# Side-chain changes in an antibody Fv designed against CutA

The target was the divalent-cation tolerance protein CutA from Insolitispirillum peregrinum.

Target sequence: MSRQTETDVQILYCTAADQQQALAIGQSLVDARLAACVNILGPMTSIYRWEDKTETSVEVAFIVKTTTECVDLAISLIKNMHSYELPCIVTVPVSGGCGDFLSWIRQSVAR

Starting Fv: VH: QVQLQESGPGLVKPSETLSLTCTVSGGLEKGSSFSWIRQPPGKGLEWIGYIFVIGVAIYNPSLRSRVTISVDTSKNQFSLKLSSVTAADTAVYYCARERSVYGPSSPRDIIWGQGTMVTVSS VL: DIQMTQSPSSLSASVGDRVTITCQASQDIYLFLNWYQQKPGKAPKLLIYDASRLQTGVPSRFSGSGSGTDFTFTISSLQPEDIATYYCQQYGSVPPTFGLGTKVDIK

Predicted structure:
Amino acid sequence: MSRQTETDVQILYCTAADQQQALAIGQSLVDARLAACVNILGPMTSIYRWEDKTETSVEVAFIVKTTTECVDLAISLIKNMHSYELPCIVTVPVSGGCGDFLSWIRQSVAR
Amino acid sequence: QVQLQESGPGLVKPSETLSLTCTVSGGLEKGSSFSWIRQPPGKGLEWIGYIFVIGVAIYNPSLRSRVTISVDTSKNQFSLKLSSVTAADTAVYYCARERSVYGPSSPRDIIWGQGTMVTVSS
Amino acid sequence: DIQMTQSPSSLSASVGDRVTITCQASQDIYLFLNWYQQKPGKAPKLLIYDASRLQTGVPSRFSGSGSGTDFTFTISSLQPEDIATYYCQQYGSVPPTFGLGTKVDIK
């Protein structure tokens, strides 16, 4: 069997339409114990293609720190609150890190 | 076509609780948020707070100790309670809905109710 | 709270004139600014969001610009139906806050 290249810790990279939405989603995730913490990184400009045009928009980026077991429920909660029908919610597996911090994440979320 | 309608008593006595309901004719869709905003006569607008369909609310800190916003999905309504009112709470109260849109390039989908006047008087 | 300072408080102009209203935020709000139009007895109507993006169905004579703390709203050619009070509103921080409004009249 291959050696583990990942932990059971996940990061969700997400965007929100504005600061109010990012705050509301972040508080809900932590209160529901679906995230250990949420980092709101602040405003950004998004550049993307849609219908053969390059478009720009204004958003707020945020990061969710959680476990593999919580990811599906965390995604569901984010979708239920999000002002976009197609929200940016992507997972990034954590390959390692400070052991005490990873343990704190595991202890902070529901089993 | 979706419409929002505020309802409730137009006259409230000082120290009592102001209660308003906003009925959303098209229903309460997930991803939507619902706001209360007020405008004292001849003055500017003040945001009171908003609530998501799942029941998570965010309030104006200046009103936080006196305000509760709630949602009743079975009745397609969301409500405002403002306790311990004074004459300073006399205003037109608006409800508003922002609906989910496809993505960040989409125009915002915001609808306001017509407003209801609430007078606080002995 | 972020204070929004809107200028002027009122103005009168002729049909066809260019009208400019300014709004200054007490803190950096990036591009998170709305412009609303309110006619007497009516709810506010969103004209511009994200500082410069026109809402669907809003005539192109309305425009907005600026970022950070200093924002400008322009009516390129004033029409009789544009008589209203105009408000800026920031949503870069909680709570969202409004300017005190600019009343626009026709001479």

The site comprised helical residues around Gln20, Ala24 and Met81, strand residues between Pro43 and Val60, and loops at Ala17–Asp18 and His82–Leu86. Initially, VH CDR-H2 lay against the helices, VH CDR-H3 followed the His82–Leu86 loop and reached Tyr48 and Trp50, and VL covered the regions around Val58 and Gln20.

No binding was measured; all structures and outcomes were computed predictions. Numbering is sequential along each chain, without an antibody scheme. Binder residues are marked VH or VL, and unmarked residues belong to CutA. Each variant was built from, and compared with, the best design up to that point, called the working design.

## VL p.Tyr30Phe

This change removed the hydroxyl of VL Tyr30 in CDR-L1, which lay against Pro43, Met44 and Val58 and hydrogen-bonded to Thr45. The predicted verdict was essentially unchanged binding, and the change was not kept. VL Phe30 preserved the packing without the hydrogen bond, suggesting that the ring mattered more than the hydroxyl.

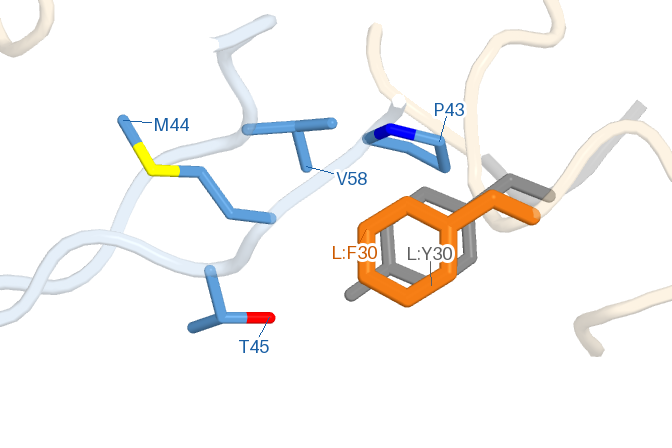
VL p.Tyr30Phe, with the old side chain in gray, the new one in orange, and CutA Pro43, Met44, Thr45 and Val58 in blue. Each close-up shows one of several predicted models, with close polar atoms joined by dashes; the text goes by what most predictions agree on, which may be fewer bonds.

## VL p.Gly92Gln

Glutamine replaced VL Gly92 in CDR-L3, which only grazed Gln19. The variant was predicted to bind the target worse and was set aside. It could not be placed reliably on CutA, so its contacts were unknown. The position may have lacked room for a side chain.

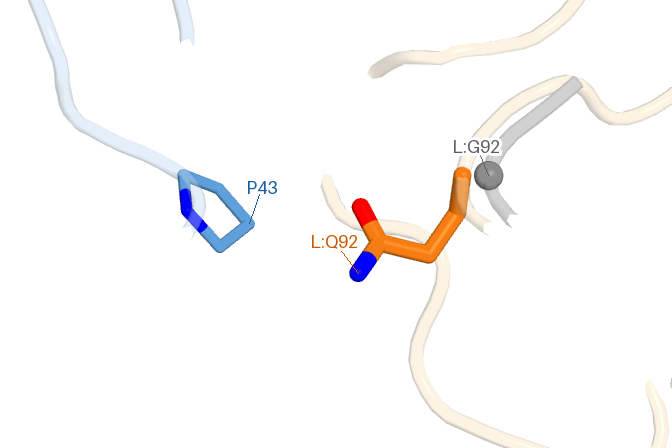
VL p.Gly92Gln, shown with CutA Pro43.

## VL p.Tyr30Phe + VL p.Tyr91Leu

Phenylalanine again replaced VL Tyr30 beside Pro43 and Thr45, while leucine replaced VL Tyr91, a CDR-L3 residue resting on Asp18. For this variant, the modelled affinity held steady, and neither change was adopted. VL Phe30 packed as before, but VL Leu91 only skimmed Asp18, Gln19 and Gln20. A new salt bridge from VL Arg53 to Glu55 and contact between VH Val56 and Ser28 may have compensated.

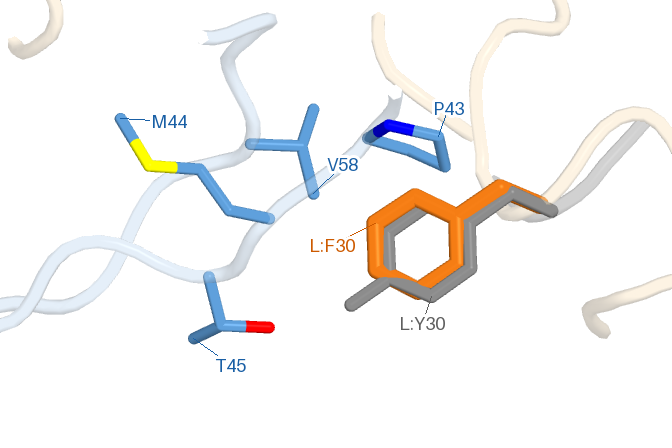
VL p.Tyr30Phe, shown with CutA Pro43, Met44, Thr45 and Val58.

## VH p.Ser105Glu

VH Ser105 in CDR-H3, which touched Tyr48 and hydrogen-bonded to it through both backbone and side chain, became glutamate. The variant's predicted grip on the target was looser than before, and serine stayed. No dependable pose emerged. A longer, acidic side chain may have fitted poorly against Tyr48 or been repelled by nearby Glu55.

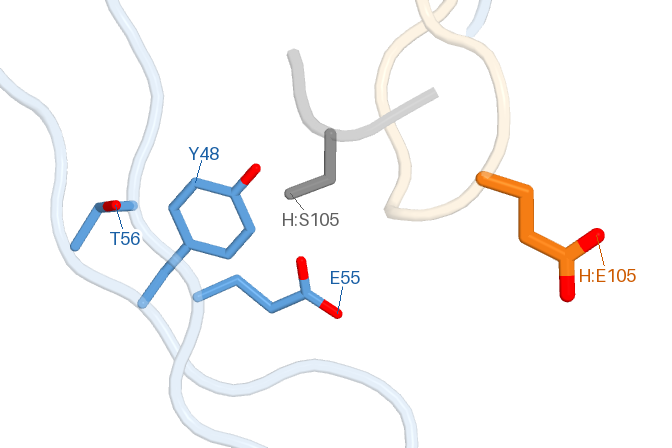
VH p.Ser105Glu laid onto the earlier design's pose, with CutA Tyr48, Glu55 and Thr56.

## VH p.Gly103Arg + VL p.Pro96Thr

Arginine replaced VH Gly103 in CDR-H3, which scarcely reached Tyr84, and threonine replaced VL Pro96 in CDR-L3, which sat against Gln20. The pair improved computed binding and entered the working design.

VH Arg103 lay against Tyr48 and Trp50 and formed a salt bridge with Glu55, while VL Thr96 remained on Gln20. Arginine suits such a patch because it can lie along aromatic rings while presenting its charge to a carboxylate. It was the likelier contributor, although this variant could not separate the two changes.

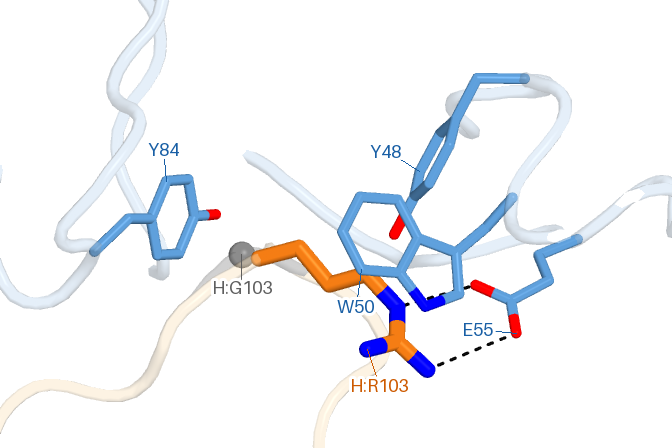
VH p.Gly103Arg, shown with CutA Tyr48, Trp50, Glu55 and Tyr84.

## VL p.Gly92Val

VL Gly92, still in marginal contact with Gln19, became valine. Relative to the working design, the predicted binding outcome was a large loss, and glycine was retained. The pose was too uncertain to interpret. Since both polar glutamine and branched, nonpolar valine fared worse, the loop probably depended on glycine's small size or backbone freedom.

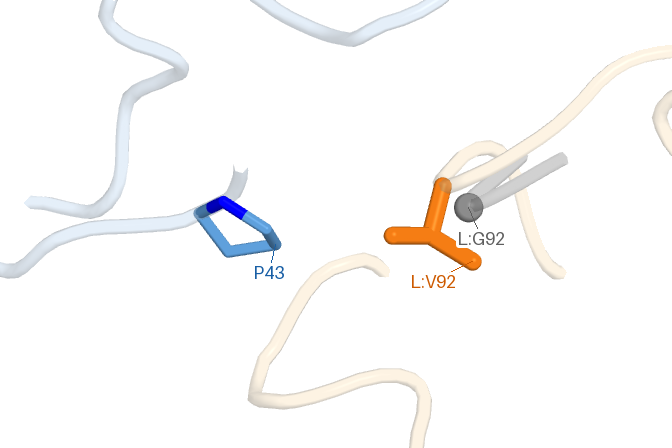
VL p.Gly92Val, shown with CutA Pro43.

## VH p.Ser100Thr + VL p.Arg53Lys + VL p.Val94Leu

These conservative changes affected VH Ser100 in CDR-H3, which touched Ser83; VL Arg53 in CDR-L2, which hydrogen-bonded to the Thr56 backbone; and VL Val94 in CDR-L3, which met Gln20 and Leu23. The computed verdict was reduced binding, and none was carried forward.

VH Thr100 extended its packing to Tyr84 and Glu85, both VL replacements kept their predecessors' contacts, and VH Arg108 gained a salt bridge with Asp18. The contacts did not explain the decline.

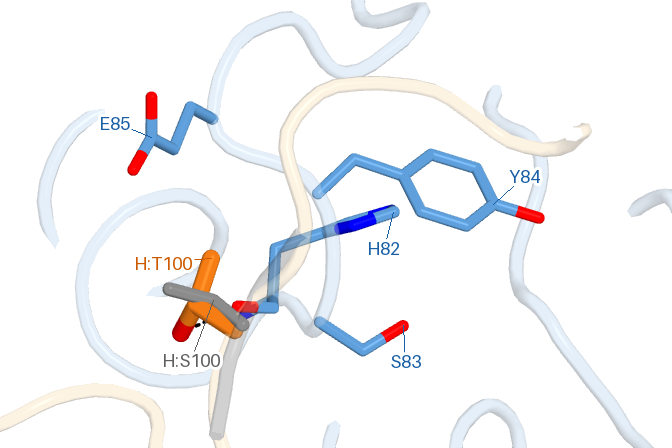
VH p.Ser100Thr, shown with CutA His82, Ser83, Tyr84 and Glu85.

## VL p.Tyr30Phe

This change was repeated in the updated working design, where VL Tyr30 still met Pro43, Met44, Thr45 and Val58. The variant was predicted to bind about as well, and tyrosine remained. Again the ring kept its packing and lost the bond to Thr45, which appeared dispensable.

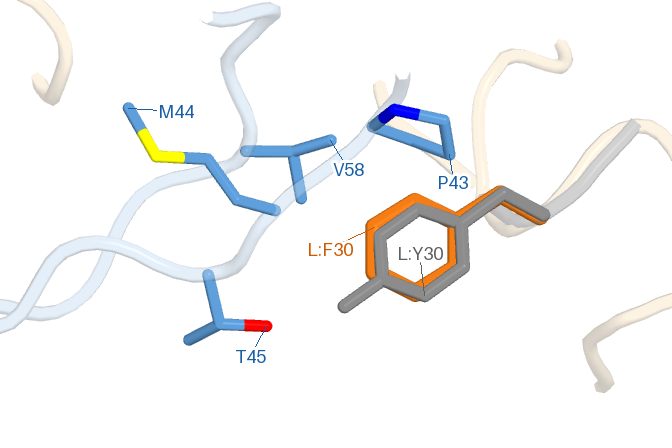
VL p.Tyr30Phe, shown with CutA Pro43, Met44, Thr45 and Val58.

## VH p.Phe34Tyr + VH p.Arg103Thr

Tyrosine replaced VH Phe34 in CDR-H1, which had no consistent target contact, and threonine replaced VH Arg103, which engaged Tyr48, Trp50 and Glu55. For this variant, the predicted affinity declined, and both changes were dropped.

VH Tyr34 likewise made no stable contact, and VH Thr103 kept only Trp50. VH Val101 also lost its backbone hydrogen bonds to Ser83 and Glu85. The short, neutral threonine was the likelier cause, although an indirect effect of VH Tyr34 could not be excluded.

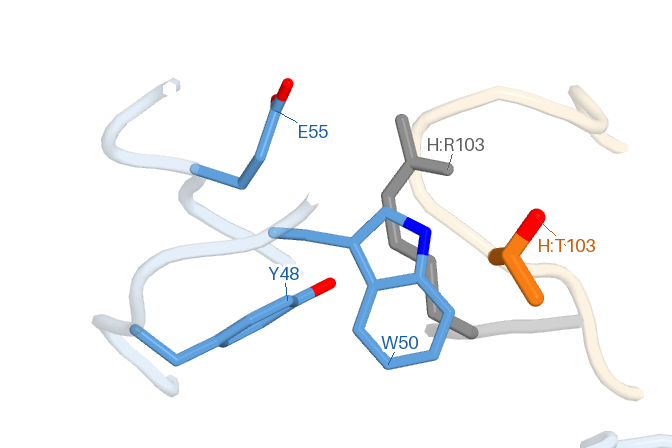
VH p.Arg103Thr, shown with CutA Tyr48, Trp50 and Glu55.

## VH p.Ser100Thr + VH p.Ser105Phe + VL p.Tyr30Trp

Larger residues replaced VH Ser100, which touched Ser83; VH Ser105, which hydrogen-bonded to Tyr48 and Glu55; and VL Tyr30, which covered the patch around Pro43. The variant's modelled grip was far looser than before, and it was discarded. Its placement on CutA was uncertain. Phenylalanine could not have supplied the side-chain hydrogen bonds of VH Ser105, and either new ring might have caused crowding, but no single change could be blamed.

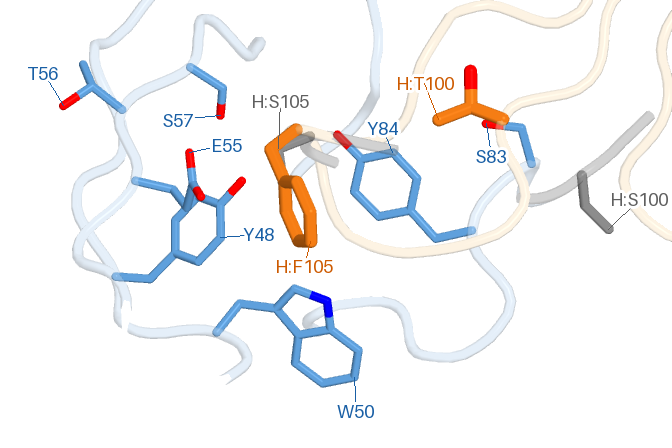
VH p.Ser105Phe + VH p.Ser100Thr, shown with CutA Tyr48, Trp50, Glu55–Ser57, Ser83 and Tyr84.

## VH p.Ser100Arg

VH Ser100, resting against Ser83, became arginine. The change improved predicted binding and joined the working design.

VH Arg100 hydrogen-bonded to the backbone of Lys79, Asn80 and His82 and lay along Ser83, Tyr84 and Glu85. VH Tyr102 also regained a backbone hydrogen bond with Glu85. Carbonyls at the end of a helix often lack partners, and arginine probably had the reach and donor groups to satisfy them. Threonine had made similar packing without those bonds, albeit alongside other changes.

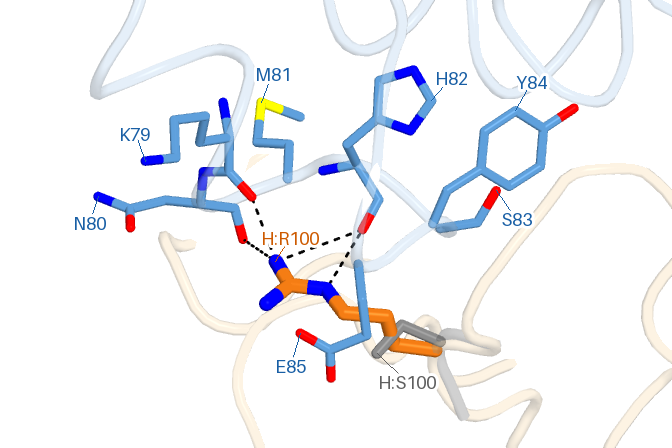
VH p.Ser100Arg, shown with CutA Lys79 through Glu85.

## VH p.Tyr102Phe + VL p.Asp50Gln + VL p.Val94His

VH Tyr102 in CDR-H3, which contacted Trp50, Glu85 and Leu86 and shared backbone hydrogen bonds with the latter residues, became phenylalanine. VL Asp50 in CDR-L2, against Val58, became glutamine, and VL Val94, against Gln20 and Leu23, became histidine. Compared with the working design, the predicted binding outcome was a gain, and all three were kept.

VL Gln50 stayed on Val58 and added a hydrogen bond to Ser57. VH Phe102 kept only its packing against Trp50 and Glu85, VL His94 made light contact, and VH Tyr50 lost its hold on Gln20 and Gln21. Removing a negative charge near the strand bearing Glu55 and Glu59 may have outweighed these losses, but no change was tested alone.

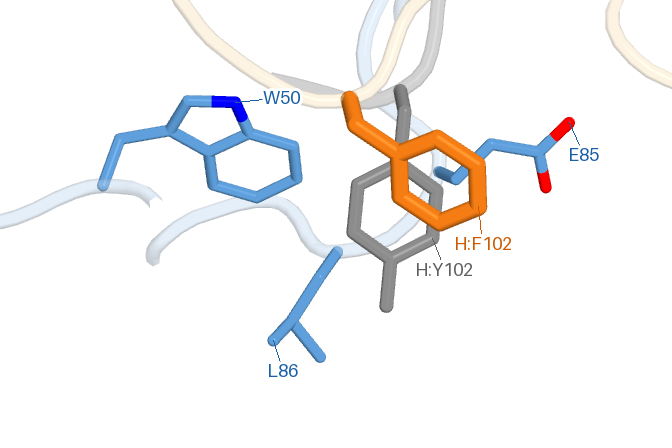
VH p.Tyr102Phe, shown with CutA Trp50, Glu85 and Leu86.

## VL p.Thr96Pro

VL Thr96, in contact with Gln20, reverted to proline. The predicted verdict was essentially unchanged binding, so threonine stayed. VL Pro96 also touched Gln20, and VH Tyr50 recovered its packing there. Either residue seemed acceptable, suggesting that threonine had contributed little to the earlier paired gain.

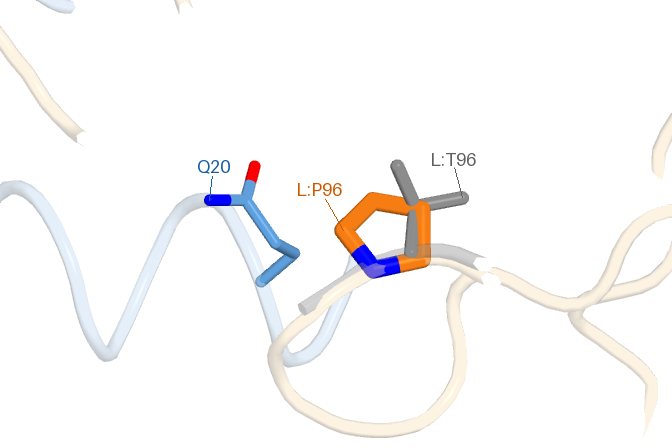
VL p.Thr96Pro, shown with CutA Gln20.

## VH p.Arg103Gly

VH Arg103, lying against Tyr48 and Trp50 and paired with Glu55, reverted to glycine. The variant was predicted to bind the target worse, and arginine was retained. VH Gly103 only brushed Trp50 and Tyr84, and VH Ser105 lost its backbone hydrogen bond to Tyr48. Renewed backbone bonds from VH Phe102 to Glu85 and Leu86 apparently did not compensate. This reversion isolated the arginine's benefit, which probably arose from its aromatic packing and salt bridge.

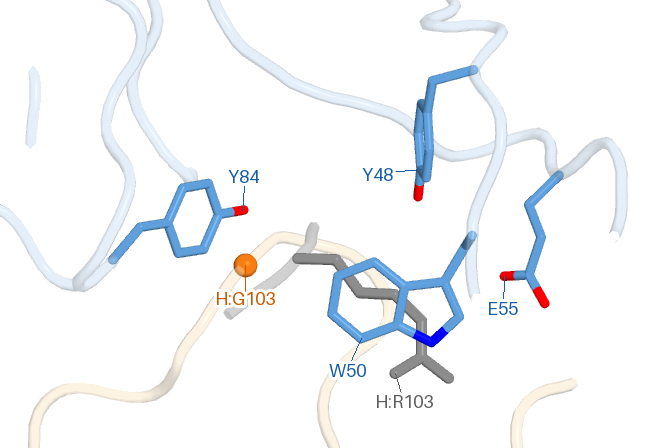
VH p.Arg103Gly, shown with CutA Tyr48, Trp50, Glu55 and Tyr84.

## VH p.Ile58Leu

Leucine replaced VH Ile58 in CDR-H2, which sat on Ala24. For this variant, the computed affinity improved, and it became the working design.

VH Leu58 instead contacted Gln20 and Leu23. Framework residue VH Trp47 now met Gln20, VH Tyr50 regained its hydrogen bond to the Gln20 backbone, and VH Gly31 formed a backbone bond with Asn80. Because the two side chains are isomers, the gain probably reflected shape, with the more distant branch point seating VH better against the helices.

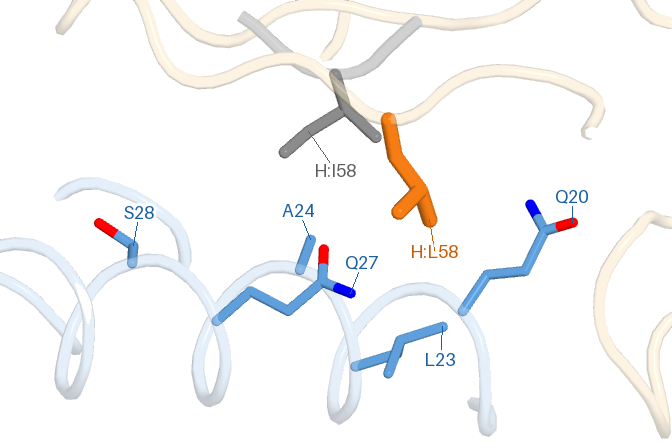
VH p.Ile58Leu, shown with CutA Gln20, Leu23, Ala24, Gln27 and Ser28.

## VH p.Ile54Leu + VH p.Phe102Leu

Leucine replaced both VH Ile54 in CDR-H2, which touched Met81, and VH Phe102, which touched Trp50 and Glu85. The variant's predicted grip was not appreciably tighter or looser, and neither change was kept. VH Leu54 only grazed Asn80 and Met81, whereas VH Leu102 retained the ring's partners. An aromatic residue seemed unnecessary at VH 102, although opposing effects could have cancelled.

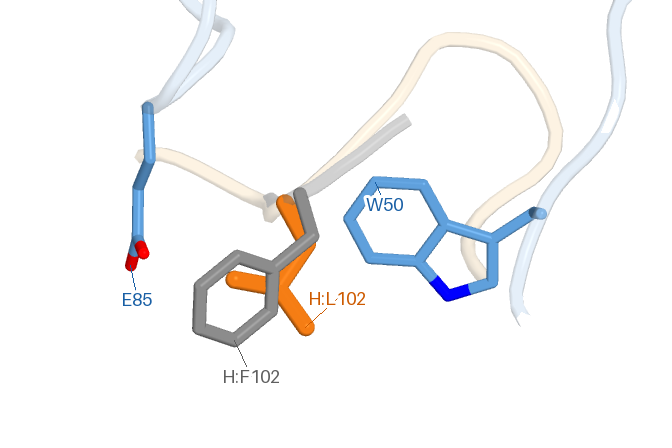
VH p.Phe102Leu, shown with CutA Trp50 and Glu85.

## The final design and what the predictions favored

The best design combined VH p.Ile58Leu + p.Ser100Arg + p.Tyr102Phe + p.Gly103Arg with VL p.Asp50Gln + p.Val94His + p.Pro96Thr. It was predicted to bind far better than the starting Fv, and its interface was modelled with confidence.

Final Fv: VH: QVQLQESGPGLVKPSETLSLTCTVSGGLEKGSSFSWIRQPPGKGLEWIGYIFVIGVALYNPSLRSRVTISVDTSKNQFSLKLSSVTAADTAVYYCARERRVFRPSSPRDIIWGQGTMVTVSS VL: DIQMTQSPSSLSASVGDRVTITCQASQDIYLFLNWYQQKPGKAPKLLIYQASRLQTGVPSRFSGSGSGTDFTFTISSLQPEDIATYYCQQYGSHPTTFGLGTKVDIK

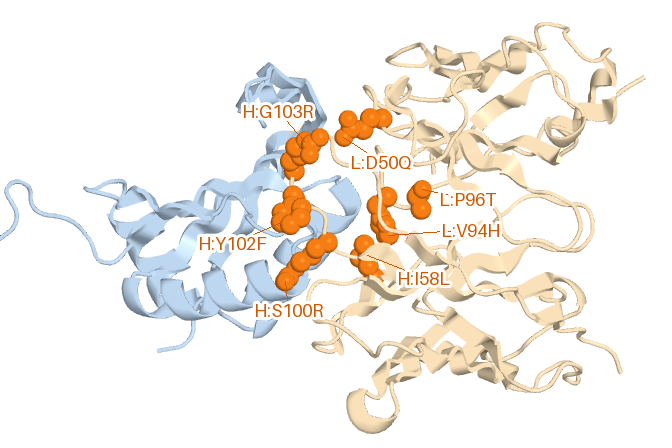
The final complex, with CutA in pale blue, the Fv in pale orange, and side chains that differ from the start as orange spheres.

The predictions favored long, positively charged side chains at two CDR-H3 positions: VH Arg100 for the backbone of Lys79 and His82, and VH Arg103 for Tyr48, Trp50 and Glu55. Between them, VH Val101 paired with the backbone of Ser83 and Glu85. On the helices, leucine was preferred to isoleucine at VH 58, beside nonpolar CDR-H2 residues covering Ala24 and Met81. VL Tyr30 and VL Phe32 supplied rings for Pro43 and Val58. Neutral VL Gln50 was favored only as part of a combination.

The predictions tolerated tyrosine or phenylalanine at VL 30, proline or threonine at VL 96, and apparently an aliphatic residue at VH 102. They favored keeping glycine at VL 92 and the small, hydrogen-bonding serine at VH 105. They disfavored shortening VH Arg103, adding a glutamine or valine side chain at VL 92, and placing glutamate, or possibly a bulky ring, at VH 105.